# Minibinder variants against a Pseudonocardiaceae ESX-1 secretion-associated protein

The starting design is a 72-residue minibinder whose two helices lie along a helical face of the target, an ESX-1 secretion-associated protein from Pseudonocardiaceae. Nothing here has been assayed: the structures and all effects on binding are model predictions.

Target sequence: MTAKFDVRLDGILEFAGTSERRGERFDEVVAALEAARVGRESFGKMPSSGEIYSTYEERVNSTLADLKECAEAMRDIAESVRDTSQEYRNLDTGLGEVMDRISQAMSGIQAPKVGG

Starting design: SLAKKFRRENFKALKETFKEIKEIEEEAEEEEDESEEAEAKTPAKISKAIARLNEESAKNDKKMIKAALARL

In silico complex, binder last:
């Protein structure tokens, strides 16, 4: 059936595929940064060279961790969109509710606390 | 962190886009099946909203990569 509900799901499933490809792009940036890393020997043998190298290593590792986390976030979004869309295809519900469910799953939504 | 902010911005954009899609569907229903032309336009409106989301996402990706690399 090519009802407008099915057409709407095709668009959101295409977005899931785009999100997965975005994750691959982040992985490519990670690989390029890893290939461009320099070792301790590039900092010379001055008394402060070890501390400068350690600061560089911390910044590179933090940047790599952030980029890897972005790649994983894109894959998480793609998986959540696909899983939720497949579930709601069987229930004939709207895309707005699909996004609400995805938002809850990804953010770890907690009910507001009752004030003490 | 840059990654946590990136995640929040992506979810915000998704939520706003799907809210727009919901409004498009509600508007189409309020016309009480008045015309086949209105029904035919709804998929195009939804596809356009998703295309805007994809374009915005690409801009956010470039911004995030630039910000992450600038820390080096």
């Amino acid at each position: 059936m090519t009802a407008k509900f099915d057409v709407r799901l095709d668009g959101i499933l295409e977005f899931a595929g785009t999100s997965e490809r975005r994750g691959e792009r982040f992985d490519e940036v990670v690989a390029a940064l890893e290939a461009a890393r320099v070792g301790r020997e590039s900092f010379g043998k001055m008394p402060s060279s070890g501390e400068i190298y350690s600061t560089y290593e911390e910044r590179v590792n933090s940047t790599l961790a952030d980029l890897k986390e972005c790649a994983e976030a894109m894959r998480d979004i793609a998986e959540s969109v696909r899983d939720t869309s497949q579930e709601y295809r069987n229930l004939d519900t709207g895309l707005g509710e699909v996004m609400d469910r995805i938002s809850q799953a990804m953010s770890g939504i907690q009910a507001p606390k009752v004030g003490g | 962190s840059l990654a946590k902010k990136f995640r929040r911005e992506n979810f915000k954009a998704l939520k706003e886009t799907f809210k727009e899609i919901k409004e498009i569907e509600e508007e189409a229903e309020e016309e009480e099946d008045e015309s086949e032309e209105a029904e035919a336009k709804t998929p195009a409106k939804i596809s356009k909203a998703i295309a805007r989301l994809n374009e915005e996402s690409a801009k956010n990706d470039k911004k995030m990569i630039k910000a992450a690399l600038a820390r080096l």

Binder helix 1 sets Phe6 against target Phe26, Cys70 and Met74, and Phe11 against target Ile77 and Met106. Helix 2 runs from target Lys4 past Phe15 and Arg22 to Thr63. Each mutant is built on and compared with the working design, the best so far. Mutations are always in the binder.

1. M64V shortens a helix 2 methionine that rests against target Phe26 and Cys70. The change is predicted to be neutral and is not kept. Valine only grazes both residues, which suggests that the methionine's packing contributes little.

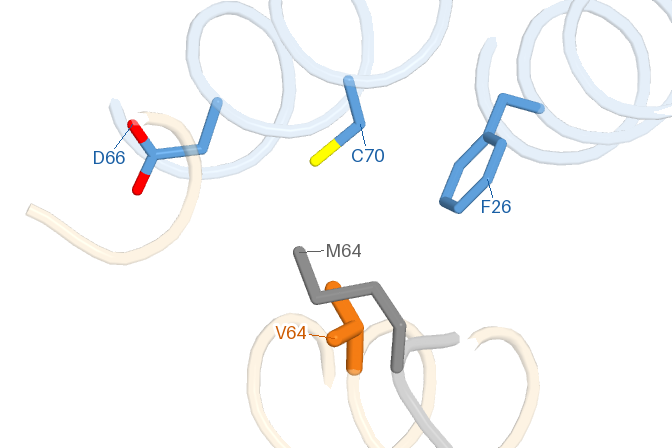
M64V beside target Phe26, Asp66 and Cys70, with the old side chain gray, the new one orange and target residues blue. Only one of the repeated predictions is pictured each time, with dashes for its possible hydrogen bonds; the text follows the consensus of the predictions, so the two can differ.

2. M64A/A68I trims the same methionine and enlarges Ala68, which touches target Leu67 and makes a backbone hydrogen bond to Thr63. The pair is predicted to be beneficial and becomes the working design. Ala64 has no stable contact, while Ile68 lies against target Thr63, Asp66 and Leu67, and binder Leu72 also reaches Thr63. Moving bulk one turn along the helix may improve the fit, though neither mutation is tested alone.

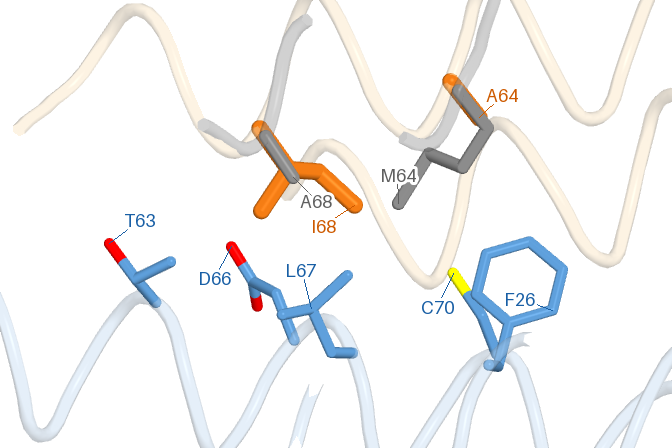
M64A/A68I with target Phe26, Thr63, Asp66, Leu67 and Cys70.

3. L53F/S57W puts aromatics in the middle of helix 2, where Leu53 touches target Phe15 and Ser57 hydrogen-bonds to target Arg22. This is predicted to be strongly deleterious and is dropped. The binder can no longer be placed reliably, so there are no new contacts to read. One or both rings may be too large for the space.

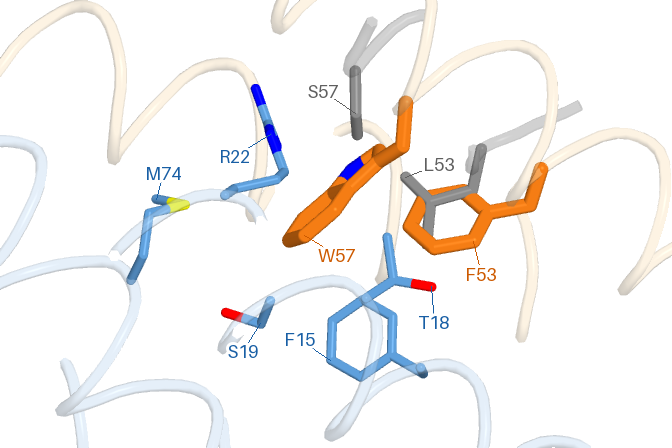
L53F/S57W near target Phe15, Thr18 and Arg22.

4. F11Y/P43N adds a hydroxyl to Phe11, which sits on target Ile77 and Met106, and replaces a helix 2 proline that brushes target Lys4 and Arg8. Predicted to be beneficial, both mutations are carried forward. Tyr11 keeps the ring's contacts and Asn43 hydrogen-bonds to target Arg8, although binder Glu39 loses its salt bridge to Lys4. The new bond or the removal of a helical proline could help, but the tyrosine's share cannot be separated.

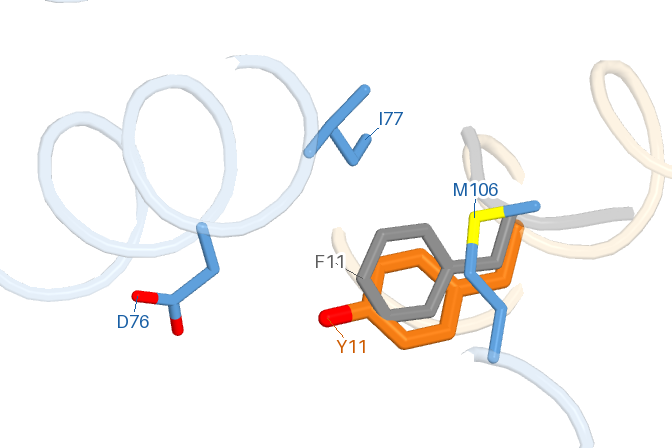
F11Y with target Asp76, Ile77 and Met106.

5. F6I/T42E replaces the ring lying on target Phe26, Cys70 and Met74, along with a helix 2 threonine that skims target Arg8. The mutant is predicted to be strongly deleterious and is discarded. Ile6 retains only Cys70, and the binder shifts, rearranging helix 1 contacts. Glu42 forms a salt bridge with target Lys4. Lost aromatic packing is a plausible cause, though Glu42 may also contribute.

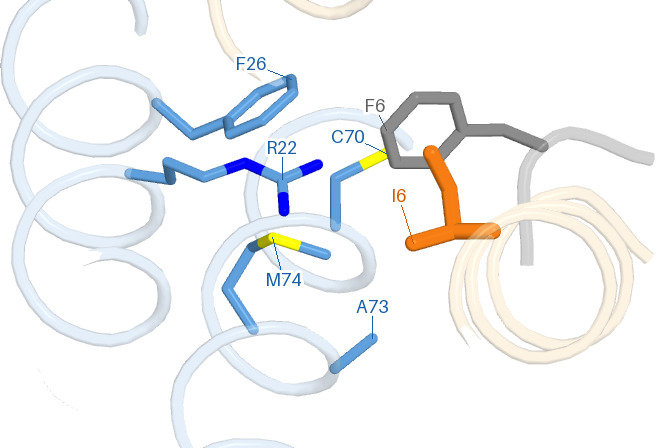
F6I facing target Phe26, Cys70 and Met74.

6. I68F/R71K alters the end of helix 2, where Ile68 meets target Thr63, Asp66 and Leu67, and Arg71 pairs with Asp66. The combination is predicted to be deleterious, so the working design stands. Phe68 reaches target Cys70, and Lys71 keeps the salt bridge and hydrogen-bonds to target Ser62. However, binder Leu69 and Leu72 lose target Val29 and Thr63, respectively. The ring may be lifting its neighbors away.

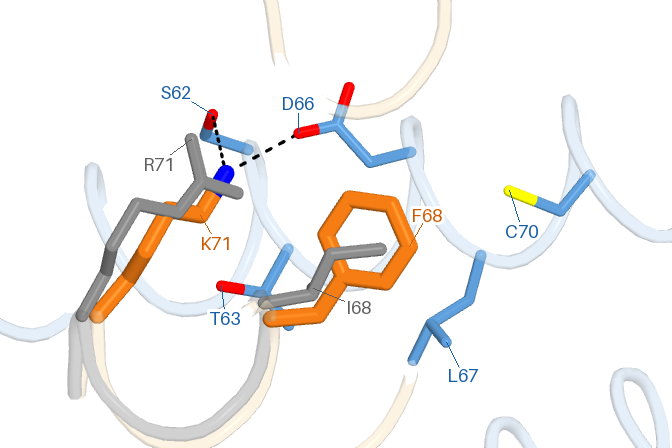
I68F/R71K with target Ser62, Thr63, Asp66, Leu67 and Cys70.

7. K15L replaces a helix 1 lysine in marginal contact with target Ser103, Met106 and Ser107. The effect is predicted to be neutral, and lysine stays. Leu15 nestles among target Met99, Ile102, Ser103 and Met106, but losses elsewhere, including binder Asn10's hydrogen bond to target Arg22, may offset the added packing.

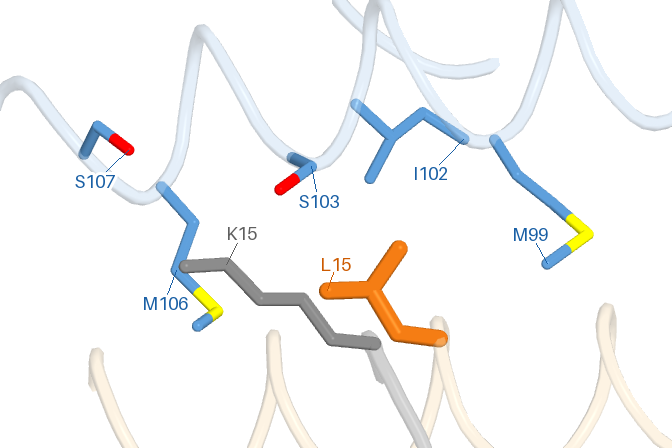
K15L beside target Met99, Ile102, Ser103 and Met106.

8. N54K/R71K introduces lysines at Asn54, which touches target Phe15, and Arg71, the partner of target Asp66. Together they are predicted to be neutral and are not adopted. Both contacts persist, Lys54 pairs with target Glu14, and Lys71 bonds to target Ser62. Such polar links may gain little over contact with water. The result also hints that I68F is the costly part of mutant 6.

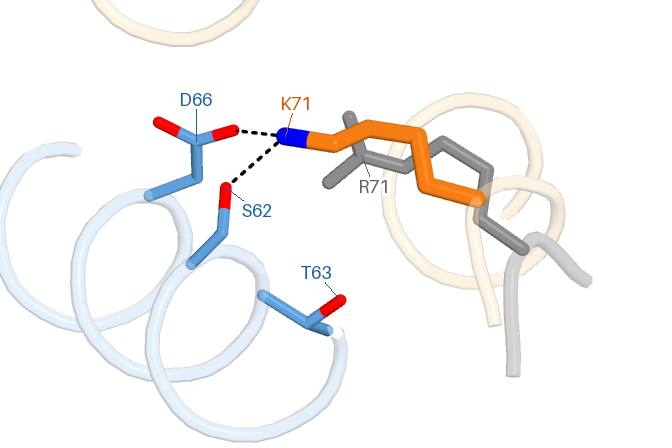
R71K with target Ser62, Thr63 and Asp66.

9. R7Y removes a helix 1 arginine that lies on target Ala73 and forms a salt bridge with Asp76. It is predicted to be deleterious, and arginine is retained. Tyr7 instead meets target Ile77, Ile109 and Gln110 and bonds to the Met106 backbone, while binder Tyr11 loses Ile77. The ring apparently gives up a charge pair only to compete with its neighbor.

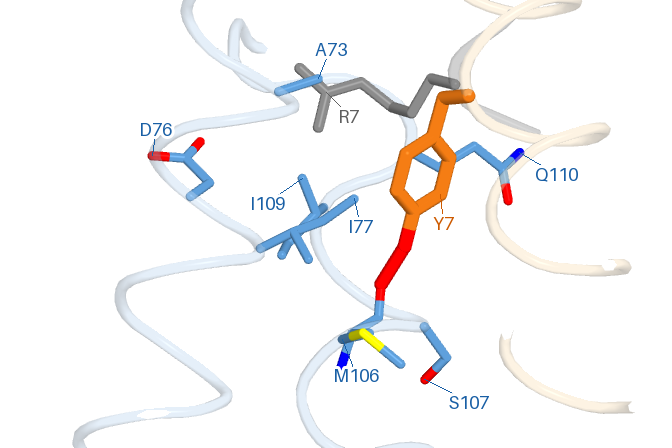
R7Y near target Ala73, Asp76, Ile77, Met106 and Ile109.

10. I65V takes one carbon from a helix 2 residue touching target Phe26 and Val29. Predicted to be neutral, it is left out. Val65 holds on to Phe26 alone, so contact with Val29 seems dispensable.

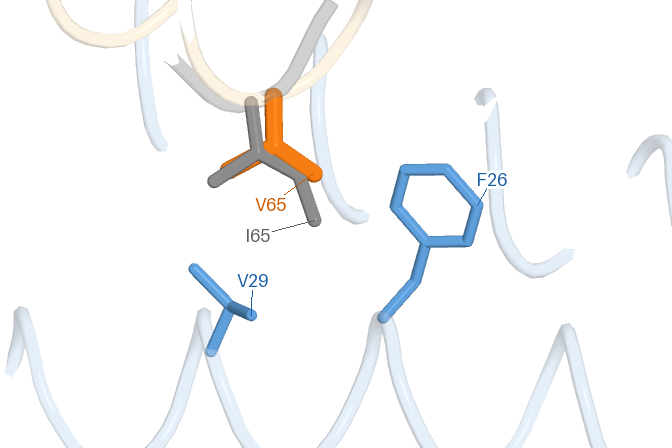
I65V with target Phe26 and Val29.

11. L2R/E39Q changes Leu2, at the fringe of target Asp66, and Glu39, which leans on target Lys4. The pair is predicted to be neutral and is not kept. Both new side chains make much the same contacts as the old, as might be expected at the edges of an interface.

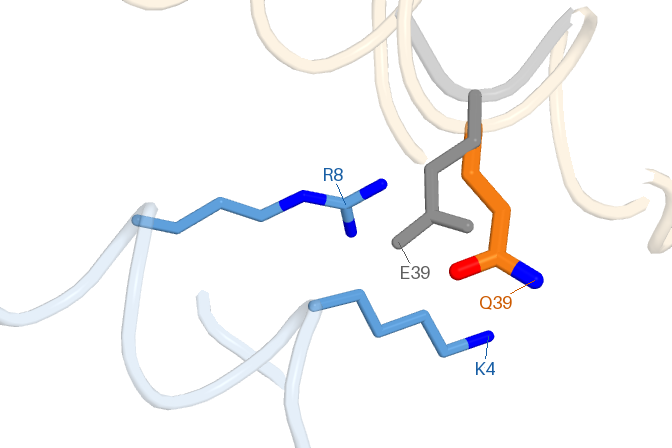
E39Q beside target Lys4 and Arg8.

12. L69M swaps a helix 2 leucine on target Val29 for a longer, more flexible side chain. The swap is predicted to be neutral, and leucine remains. Met69 touches target Leu33 instead, probably trading one hydrophobic contact for a similar one.

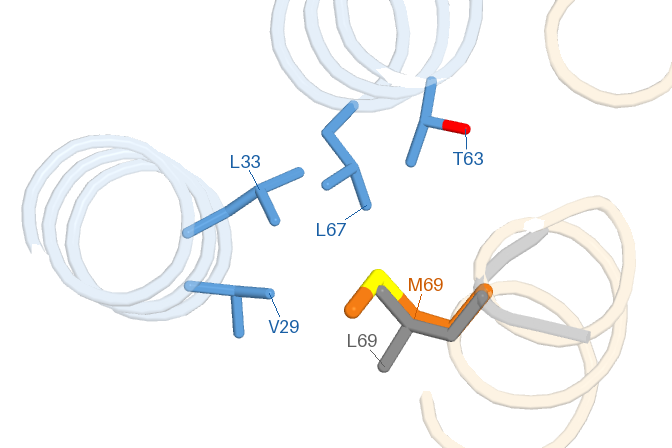
L69M near target Val29 and Leu33.

13. F6W enlarges the ring on target Phe26, Cys70 and Met74. Tryptophan is predicted to be neutral here and is not adopted. It keeps those contacts and adds target Ala73, while binder Arg7 loses both Ala73 and its salt bridge to Asp76. The site seems to accept a larger aromatic at some cost next door.

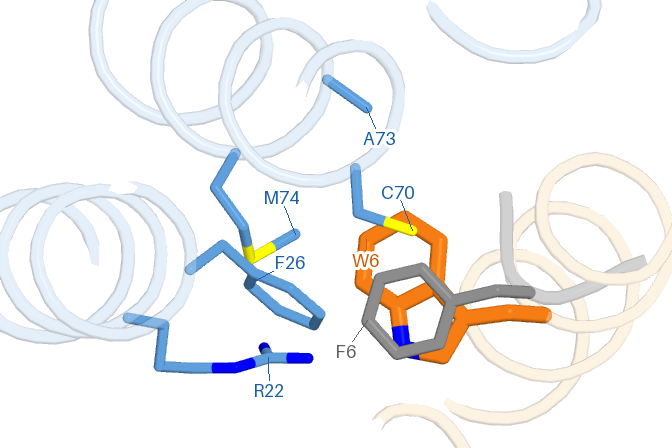
F6W with target Phe26, Cys70, Ala73 and Met74.

14. F6E puts a carboxylate in place of that same ring on target Phe26, Cys70 and Met74. This is predicted to be strongly deleterious and is rejected. Glu6 finds no lasting contact, and binder Asn10 and Tyr11 lose target Met74 and Ile77, respectively. A charge is likely a poor match for this nonpolar patch, which appears to anchor helix 1.

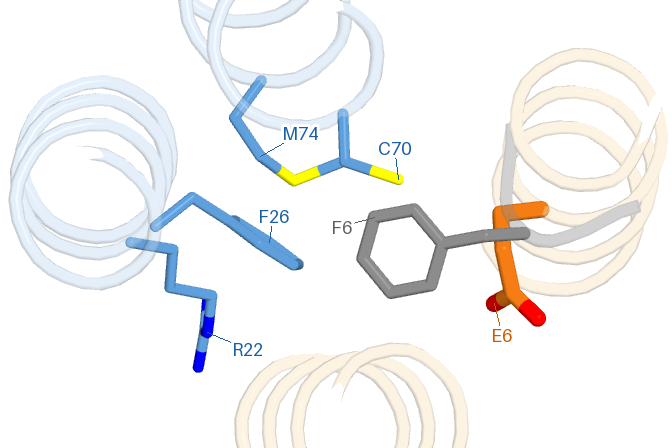
F6E facing target Arg22, Phe26, Cys70 and Met74.

15. N43S/L72R changes Asn43, hydrogen-bonded to target Arg8, and the terminal Leu72, which lies among target Leu33, Arg59, Val60 and Thr63. The mutant is predicted to be deleterious and is set aside. Ser43 scarcely reaches Arg8, and Arg72 keeps only Thr63. The lost bond, the lost hydrophobic packing or both could be responsible.

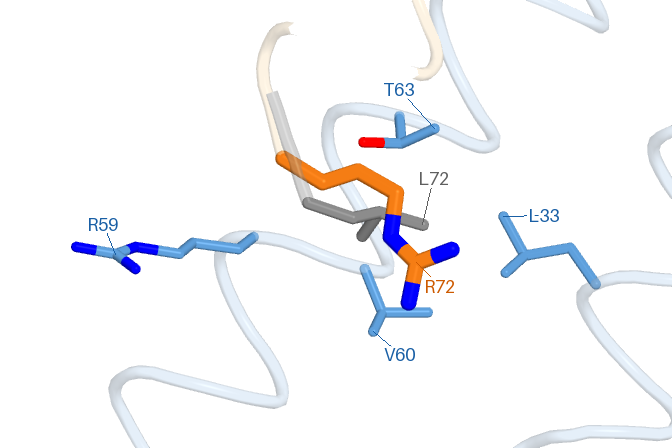
L72R with target Leu33, Arg59, Val60 and Thr63.

16. E25N/E39A removes two charges: Glu25 in helix 1 pairs with target Arg8 and touches Leu95, and Glu39 rests on target Lys4. The result is predicted to be neutral, leaving the working design unchanged. Asn25 hydrogen-bonds to Arg8 and still touches Leu95, while Ala39 stays against Lys4. An uncharged polar partner may be enough for Arg8.

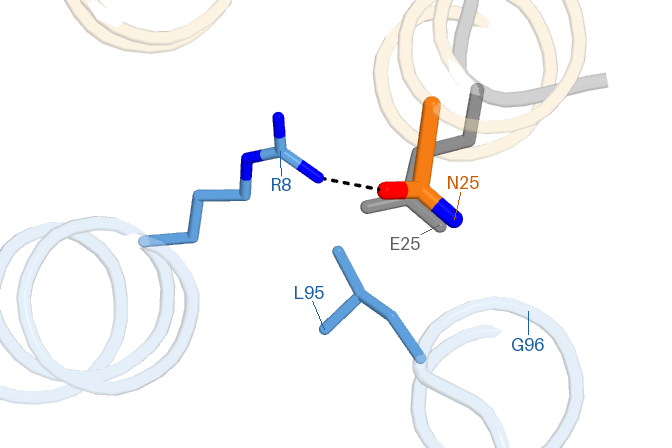
E25N beside target Arg8, Leu95 and Gly96.

17. D61E lengthens a helix 2 acid that forms a salt bridge with target Arg22 and lies against it and Phe26. The mutation is predicted to be beneficial and joins the working design. Glu61 preserves these contacts and adds a salt bridge to target Arg25, though binder Asn10 loses its bond to Arg22. The extra methylene probably lets one carboxylate serve both arginines.

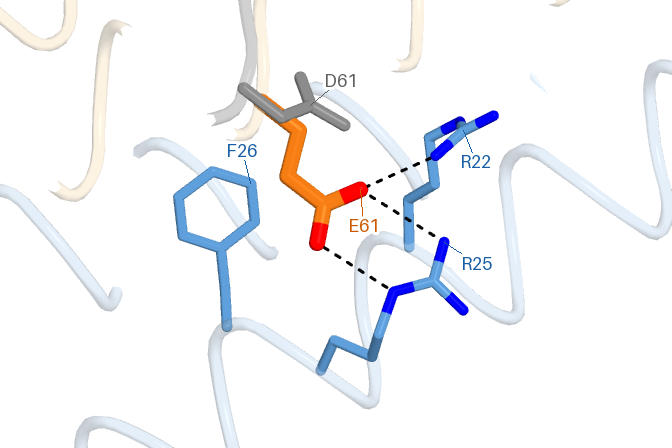
D61E with target Arg22, Arg25 and Phe26.

The best design overall carries F11Y/P43N/D61E/M64A/A68I. It is predicted to be a large improvement on the start, and its interface is modelled with confidence.

Final design: SLAKKFRRENYKALKETFKEIKEIEEEAEEEEDESEEAEAKTNAKISKAIARLNEESAKNEKKAIKAILARL

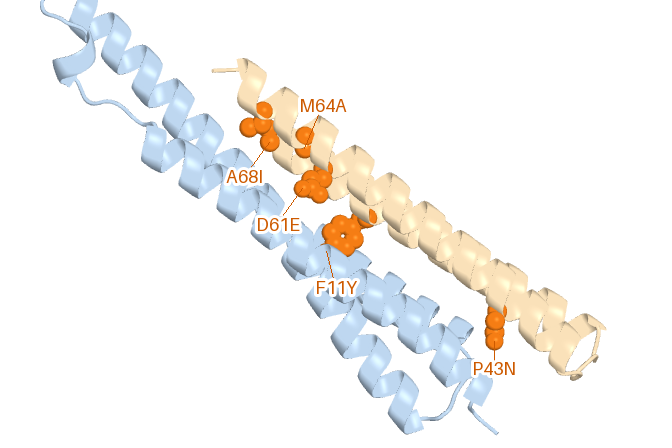
The final complex, with the target pale blue, the binder pale orange and side chains that differ from the start as orange spheres.

Against this target, the predictions favor an aromatic ring at binder position 6, covering target Phe26, Cys70 and Met74, and a glutamate at 61, reaching target Arg22 and Arg25. They also prefer arginine to tyrosine at 7, opposite target Asp76. With less certainty, because the evidence comes from paired mutations, they favor binder Tyr11 on target Ile77 and Met106, Asn43 bonded to target Arg8, a small Ala64 combined with Ile68 on target Thr63 and Leu67, and a hydrophobic Leu72 by target Val60.

Binder positions 2, 15, 25, 39, 54, 65 and 69 tolerate the substitutions tried, and extra contacts alone do not ensure a predicted gain. The predictions argue against an acid at 6, a pair of bulky aromatics at 53 and 57, and probably a ring at 68.